User: What is the target, and where is the binder modelled to sit?

Advisor: It is a rhodanese-like domain-containing protein from Bacteroidota, possibly just one domain of it. The site spans helices and loops, mixing hydrophobic and charged side chains.

User: Here is the target: MDSFFKDFGNIINGITHLSPKEAYQLCLKGAILLDVRLEIMASYKSFDVPEYLHCHHQEISNYFDRLPKNRPIIVADAVGLRSKEVVIFLIDNGFTIIANLAGGITDWEKDGLPMVVDNKQRLTGSCMCQLRAWGKKSN

And the starting 64-residue minibinder: HPSEDEIRQAQIDALLDILEPILVGIILVVYAMKAQGATGELKRALKRLQKMEKETIRRIRALA

Backbone model:
């Protein structure tokens, strides 16, 4: 049992919900932020964190096996509700070091946390789910 | 017949389905303003969409 999220956030029905400030600090300590919003939303504005991945929430079931189960993952969307659904799905598929971003990018922006605007480089492979490319073996 | 919780969740899901195109619409208007200049028509469209965004989020949070 990994203690990475221990003492952070609120646990509701077995799910850890992190405030934006907590989530940012944990991303600086090595958590991966998984953004599950639409590609156009992520390319327009996103989270300025060291490890960032994107996959739309409707595509997660097709690509979740490319996510590292031994790394801490914080799931984020617009307001924290679709991302909660993704957290539940990932827990059901063996992820144990996982949390939700409470309030999504909406509250992240309200709190003045670092953001990237017009980030064409974050969407490697253009309009595609980053997990498709990220899980691909070295050619 | 559905429970109160099932009705509330359906309302939240419907509002989330409405919020997404509002957010996309804002982005598209911003990109149009960058490409063509911030005309009065584009400025009015942006303000309308931002008002819809704020109201939709308020309604989601009141239910959630």
């Amino acid at each position: 049992m990994d203690s990475f999220f221990k003492d952070f956030g609120n646990i509701i029905n077995g799910i850890t919900h992190l405030s934006p400030k907590e989530a940012y600090q944990l991303c600086l300590k090595g958590a991966i932020l998984l953004d599950v919003r639409l590609e156009i939303m992520a390319s327009y504005k996103s989270f300025d964190v060291p490890e960032y991945l994107h996959c739309h929430h409707q595509e997660i079931s097709n690509y979740f096996d490319r996510l590292p189960k031994n790394r801490p993952i914080i799931v984020a969307d617009a307001v924290g509700l679709r991302s909660k659904e993704v957290v539940i799905f990932l827990i059901d598929n063996g992820f144990t070091i996982i949390a939700n971003l409470a309030g999504g990018i909406t509250d992240w922006e309200k709190d003045g946390l670092p953001m990237v605007v017009d980030n064409k480089q974050r969407l490697t492979g253009s309009c595609m789910c980053q997990l498709r490319a990220w899980g691909k073996k070295s050619n | 017949h559905p429970s109160e919780d099932e009705i509330r969740q359906a309302q939240i899901d419907a509002l989330l389905d409405i919020l997404e195109p509002i957010l996309v619409g804002i982005i598209l208007v911003v990109y149009a303003m960058k490409a063509q200049g911030a005309t009065g028509e584009l400025k009015r469209a942006l303000k309308r969409l931002q008002k819809m965004e704020k109201e939709t989020i308020r309604r989601i949070r009141a239910l959630a």

How are edits to the binder judged?

Advisor: Each mutant is compared with the best design so far. All structures and binding outcomes are computer predictions, not measurements.

User: What does p.Asp17Gln do?

Advisor: Predicted binding is about the same, so the starting design stays. In the binder's first helix, Asp17 forms a salt bridge with target Arg82, which glutamine only grazes. That bridge appears dispensable.

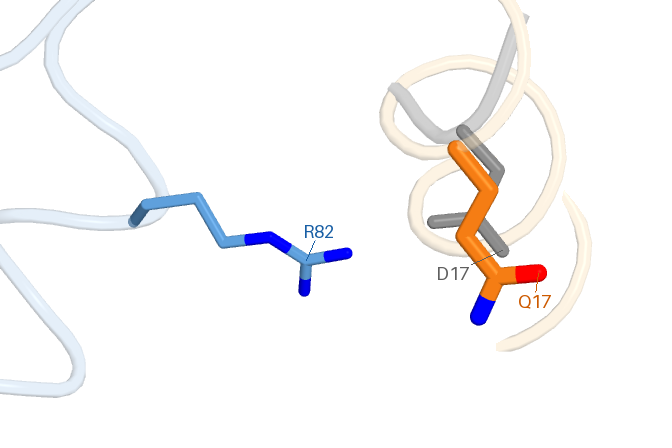
The edit p.Asp17Gln beside target Arg82, with the old side chain gray, the new one orange and target residues blue. The close-ups each come from a single predicted structure, whose polar contacts are dashed; the discussion ignores those that don't recur across predictions.

User: And p.Ile12Met?

Advisor: The modelled interface deteriorates. Ile12 scarcely reaches target Leu81, whereas methionine rests against it. The added contact does not explain the decline.

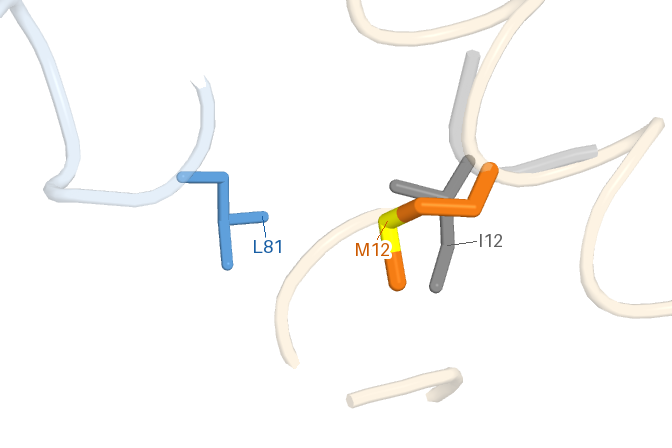
The edit p.Ile12Met near target Leu81.

User: What about p.Glu20Asp/p.Lys34Arg/p.Ile57Ala/p.Arg61Leu?

Advisor: This mutant is predicted to diminish binding sharply. Position 20 trades target Leu38 for target Met41 and a salt bridge to target Arg82, while Asp13 loses its own. Arg34 keeps the bridge to target Asp118. In the second helix, Ala57 loses target Val79 and Leu61 loses the bridge to target Asp107. These losses may dominate, though no edit is isolated here.

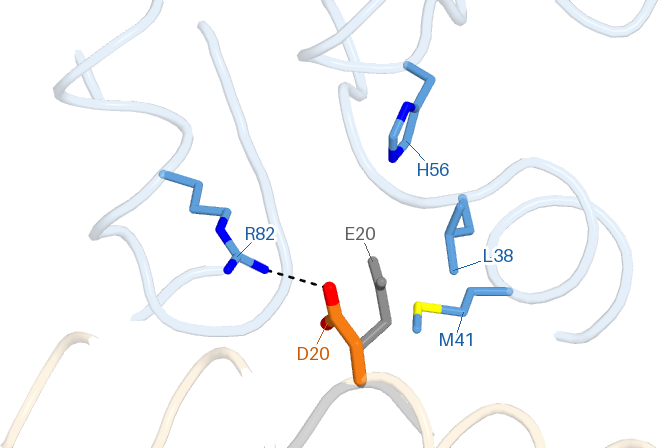
The edit p.Glu20Asp with target Leu38, Met41 and Arg82.

User: How does p.Leu16Val fare?

Advisor: It is predicted to diminish binding. Leu16 lies against target Arg82. Valine keeps that contact and adds target Leu81, and Leu19 gains target Val79, but Asp13 loses its salt bridge. Valine's branching near the backbone may also suit the helix less well.

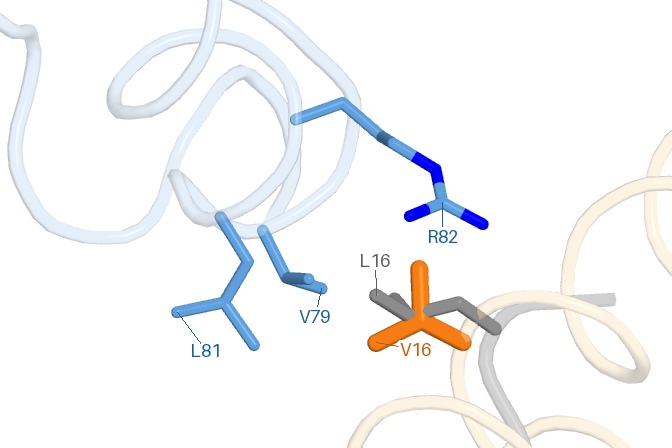
The edit p.Leu16Val among target Val79, Leu81 and Arg82.

User: And p.Leu16Ser/p.Glu20Ala/p.Ile27Gln/p.Lys34Tyr?

Advisor: The modelled interface deteriorates greatly, and the binder cannot be placed reliably. The original residues contact target Arg82, Leu38 and Asp118, with Ile27 spanning target Ile40, Met41 and Tyr44. Making two hydrophobic contact residues polar plausibly contributes.

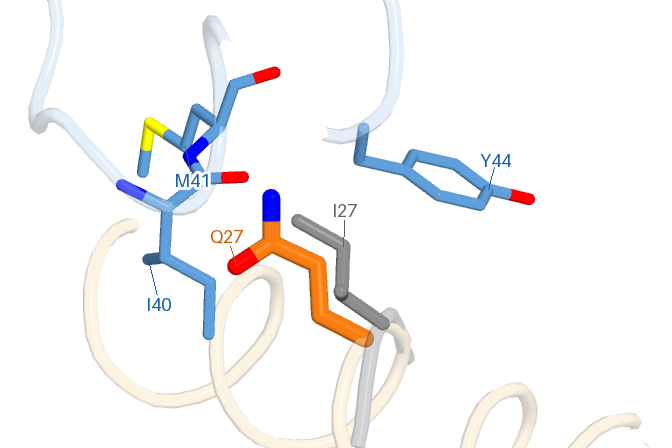
The edit p.Ile27Gln, overlaid on the earlier pose, with target Ile40, Met41 and Tyr44.

User: What happens with p.Asp13Glu/p.Glu20Leu/p.Ile27Leu/p.Tyr31Asn?

Advisor: Predicted binding diminishes steeply. With no dependable pose, the new contacts are unknown. The edits may disturb the fit of Ile27 and Tyr31 against target Tyr44, or Tyr31's hydrogen bond to target Asp118.

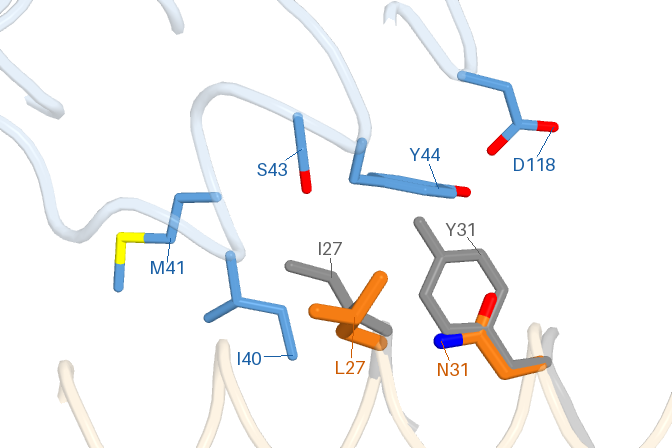
The edits p.Ile27Leu/p.Tyr31Asn, overlaid on the earlier pose, with target Ile40, Met41, Tyr44 and Asp118.

User: What does p.Asp17Asn do?

Advisor: It is predicted to boost binding, making this the best design so far. A hydrogen bond replaces the salt bridge to target Arg82. Since the longer glutamine brings no gain, the benefit probably depends on a neutral amide with just this reach.

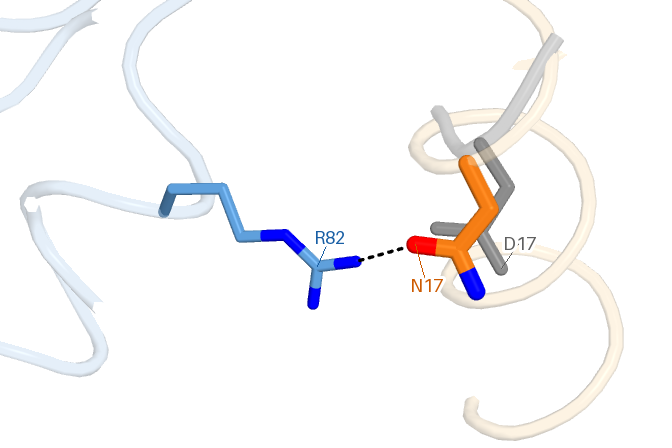
The edit p.Asp17Asn beside target Arg82.

User: With Asn17 carried forward, what about p.Val30Thr?

Advisor: The modelled interface holds steady, and the edit is not kept. Both side chains lean on target Tyr44, and their similar shapes may matter more than threonine's added hydroxyl.

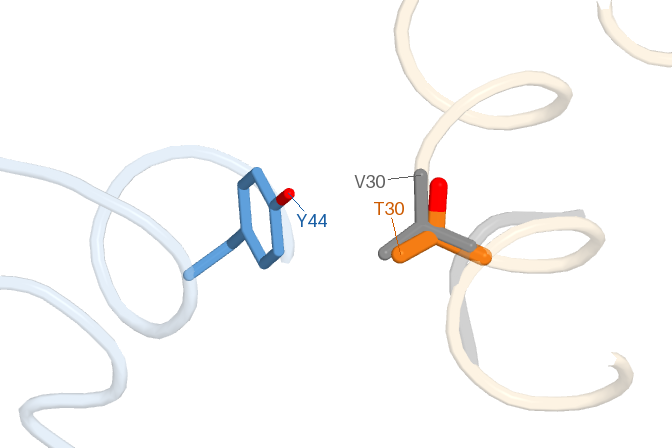
The edit p.Val30Thr beside target Tyr44.

User: And p.Gln9Leu/p.Asp13Gln/p.Lys34Pro/p.Ala64Met?

Advisor: Binding is predicted to diminish greatly, with no trustworthy pose. Beforehand, Gln9 has no stable contact, Asp13 bridges to target Arg82, Lys34 brushes target Asp118 and Ala64 sits against target Leu81. Proline could disrupt the first helix, but its effect cannot be separated from the others.

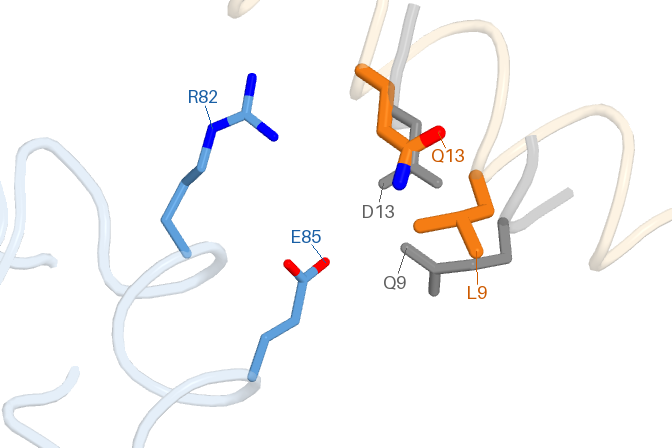
The edits p.Gln9Leu/p.Asp13Gln with target Arg82 and Glu85.

User: How about p.Glu20Asp/p.Val30Thr/p.Tyr31Arg/p.Glu53Arg?

Advisor: The modelled interface improves, and all four edits join Asn17 in the best design so far. Asp20 retains contact with target Leu38 and Met41 and adds a salt bridge to target Arg82. Asp13 loses that partner, but also its proximity to the like-charged target Glu85. Position 31 swaps packing against target Tyr44 for a bridge to target Asp118. Thr30 stays on that tyrosine, and position 53 has no stable contact either way. The new charge pairs may explain the gain, though neither is tested alone.

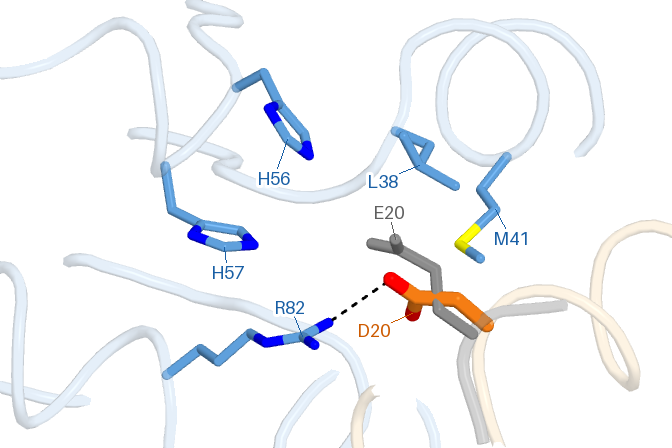
The edit p.Glu20Asp among target Leu38, Met41, His56, His57 and Arg82.

User: What comes of p.Ile27Leu/p.Leu28Glu/p.Ile57Val/p.Ile60Phe?

Advisor: The modelled interface deteriorates severely, leaving the binder's placement uncertain. Before the edits, Ile27 covers target Ile40, Met41 and Tyr44, and Ile57 meets target Val79, with Leu28 and Ile60 at the fringes. Reshaping both hydrophobic patches and adding a charge beside one may spoil the fit.

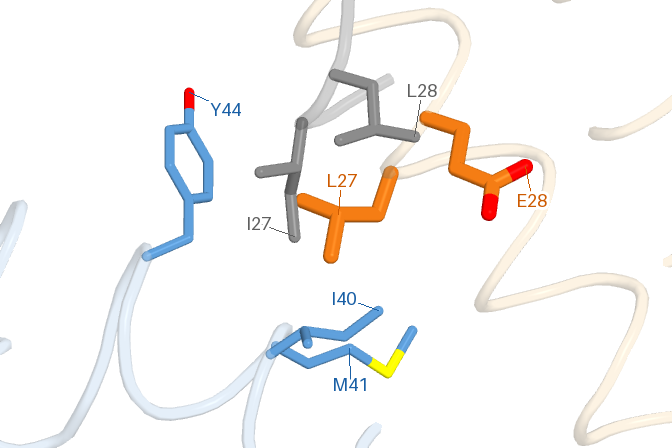
The edits p.Ile27Leu/p.Leu28Glu, overlaid on the earlier pose, with target Ile40, Met41 and Tyr44.

User: And p.Leu16Met/p.Leu19Ala/p.Leu23Val/p.Ile57Leu?

Advisor: These edits are predicted to diminish binding greatly. Met16 keeps target Arg82 and adds target Val79, but Ala19 loses its light touch on that valine and Leu57 now only skims it. Val23 still meets target Met41, while Arg31 loses its bridge. All four remain nonpolar, suggesting that shape matters too.

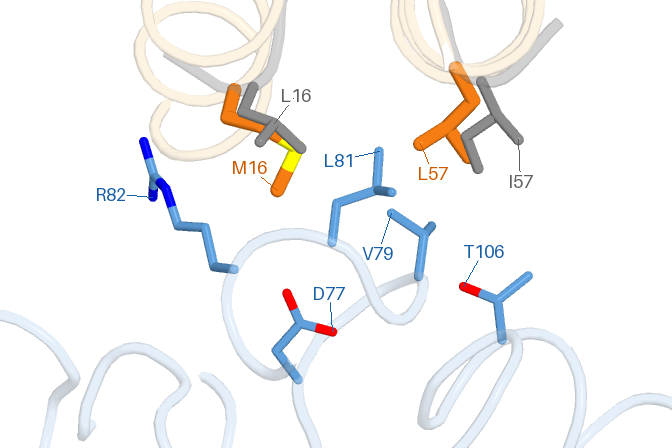
The edits p.Leu16Met/p.Ile57Leu with target Val79, Leu81 and Arg82.

User: What about p.Gln36Lys?

Advisor: Predicted binding is essentially unchanged, so Gln36 stays. Neither side chain makes lasting contact with the target.

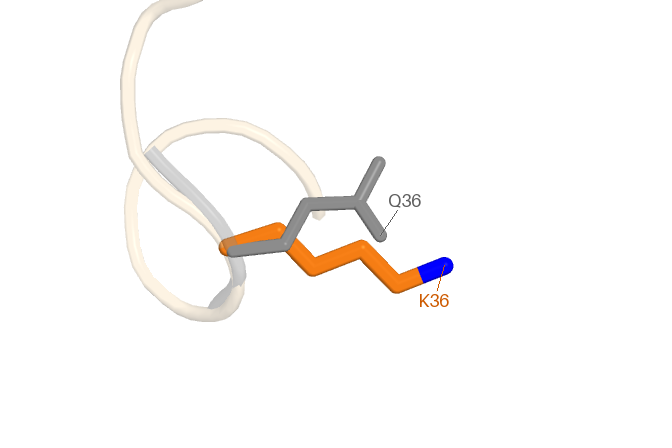
The edit p.Gln36Lys, with no target residue close enough to draw.

User: And p.Asp13Glu?

Advisor: The modelled interface is comparable, and Asp13 is retained. It has no stable contact by now, whereas the longer glutamate bridges to target Arg82. With Asn17 and Asp20 already engaging that arginine, another partner may add little.

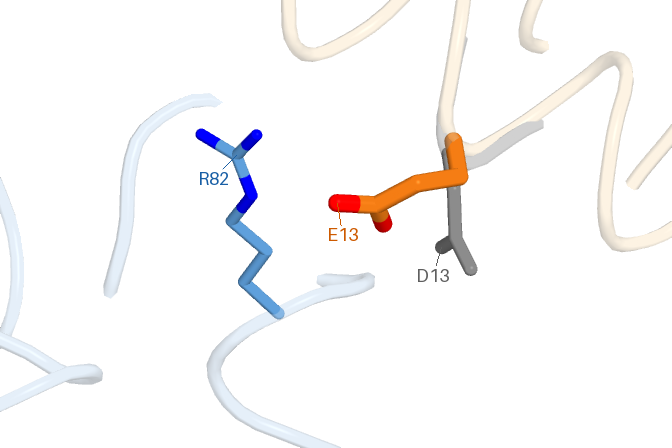
The edit p.Asp13Glu beside target Arg82.

User: What does p.Arg61Leu do alone?

Advisor: It is predicted to diminish binding sharply. Arg61 pairs with target Asp107, despite the nearby positive charge of target Lys110, while leucine makes no steady contact. This points to the salt bridge as an anchor for the second helix.

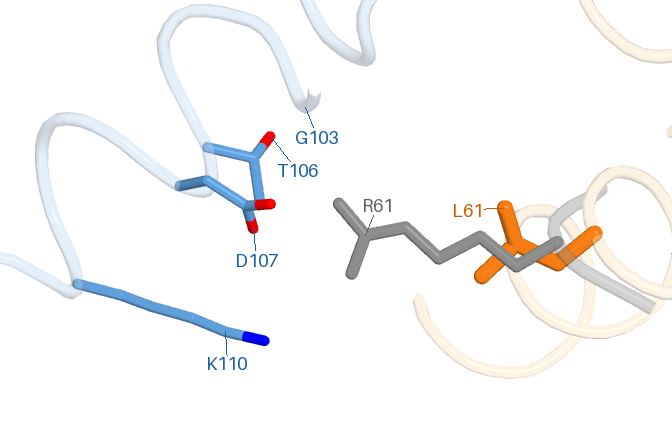
The edit p.Arg61Leu with target Gly103, Thr106, Asp107 and Lys110.

User: How does p.Ile12Lys/p.Leu16Asp/p.Asn17Ala/p.Arg31Tyr fare?

Advisor: The modelled interface deteriorates. Lys12 and Asp16 both pack against target Leu81 but approach like charges, target Lys84 and Asp77 respectively. Asp16 bridges to target Arg82, which loses its bonds to binder positions 17 and 20. Tyr31 trades target Asp118 for target Tyr44, Leu19 gains target Val79, and Ala64 leaves target Leu81. Repulsion and lost bonds plausibly outweigh the gains.

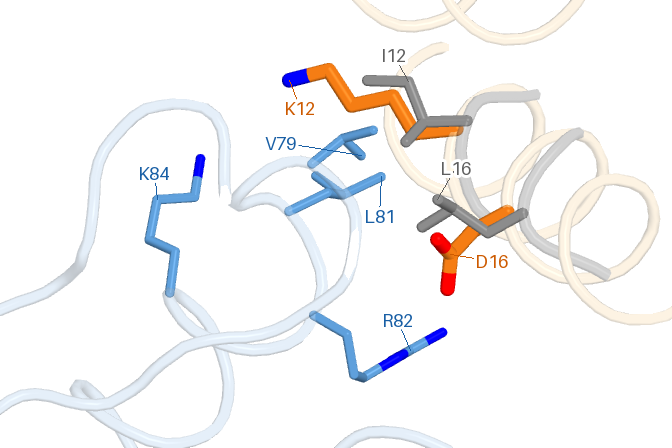
The edits p.Ile12Lys/p.Leu16Asp with target Val79, Leu81, Arg82 and Lys84.

User: And p.Leu23Ala/p.Val24Pro/p.Ile57Met/p.Arg61Glu?

Advisor: Predicted binding diminishes drastically, and no reliable pose emerges. The first three positions originally meet target Met41, Ile40 and Val79, respectively. Lost packing, a mid-helix proline and a glutamate where arginine faces target Asp107 could all contribute.

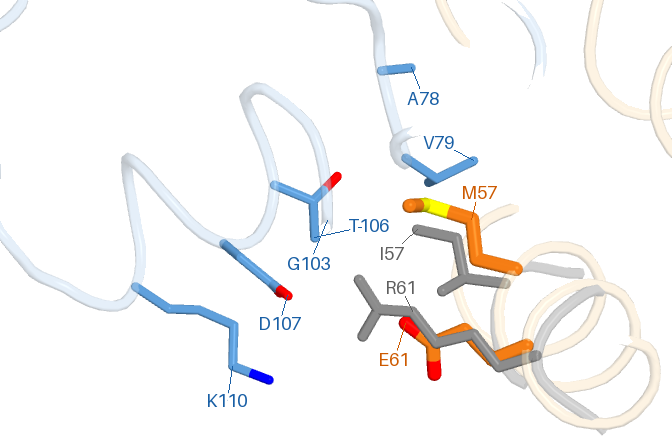
The edits p.Ile57Met/p.Arg61Glu, overlaid on the earlier pose, with target Val79, Asp107 and Lys110.

User: What about p.Gln9Arg/p.Asp20Tyr/p.Arg61His/p.Ala64Leu?

Advisor: Here the modelled interface deteriorates greatly. Tyr20 rests on target Met41 and Ala78 but forfeits the bridge to target Arg82. His61 loses target Asp107, Ile57 leaves target Val79, and position 9 loses a faint contact with target Glu85. Leu64 keeps target Leu81, Leu16 gains it and Asp13 regains its bridge, apparently without compensating.

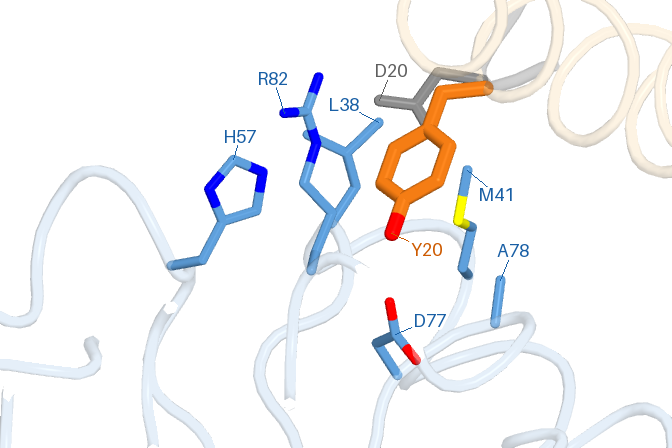
The edit p.Asp20Tyr with target Leu38, Met41, Ala78 and Arg82.

User: Which design is best overall?

Advisor: The one carrying p.Asp17Asn/p.Glu20Asp/p.Val30Thr/p.Tyr31Arg/p.Glu53Arg. Together these edits are predicted to boost binding greatly over the start, with a confidently modelled interface.

Its sequence is: HPSEDEIRQAQIDALLNILDPILVGIILVTRAMKAQGATGELKRALKRLQKMRKETIRRIRALA

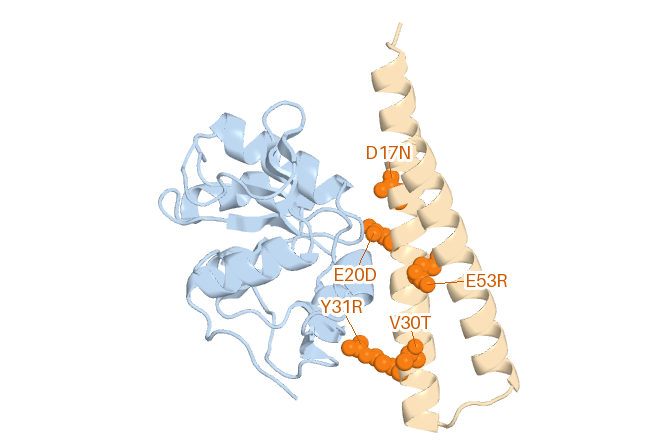
The final complex, with the target pale blue, the binder pale orange and side chains that differ from the start as orange spheres.

User: What does this target want from a binder?

Advisor: The predictions favor a hydrophobic stripe on the first helix, with Leu23, Val24 and Ile27 covering target Ile40, Met41 and Tyr44, and valine or threonine at position 30. Around target Arg82, they favor Leu16 for packing, Asn17 for a hydrogen bond and Asp20 for a salt bridge, while Arg31 pairs with target Asp118. Support for Asp20 and Arg31 comes only from combined edits. On the second helix, Ile57 covers target Val79 and the long, positive Arg61 reaches target Asp107, with the terminal Ala64 against target Leu81.

The predictions disfavor losing Arg61, or placing valine at 16 or methionine at 12. Less directly, they argue against helix prolines, new like-charge neighbours and reshaping several hydrophobic contacts at once. An extra contact alone does not guarantee better predicted binding.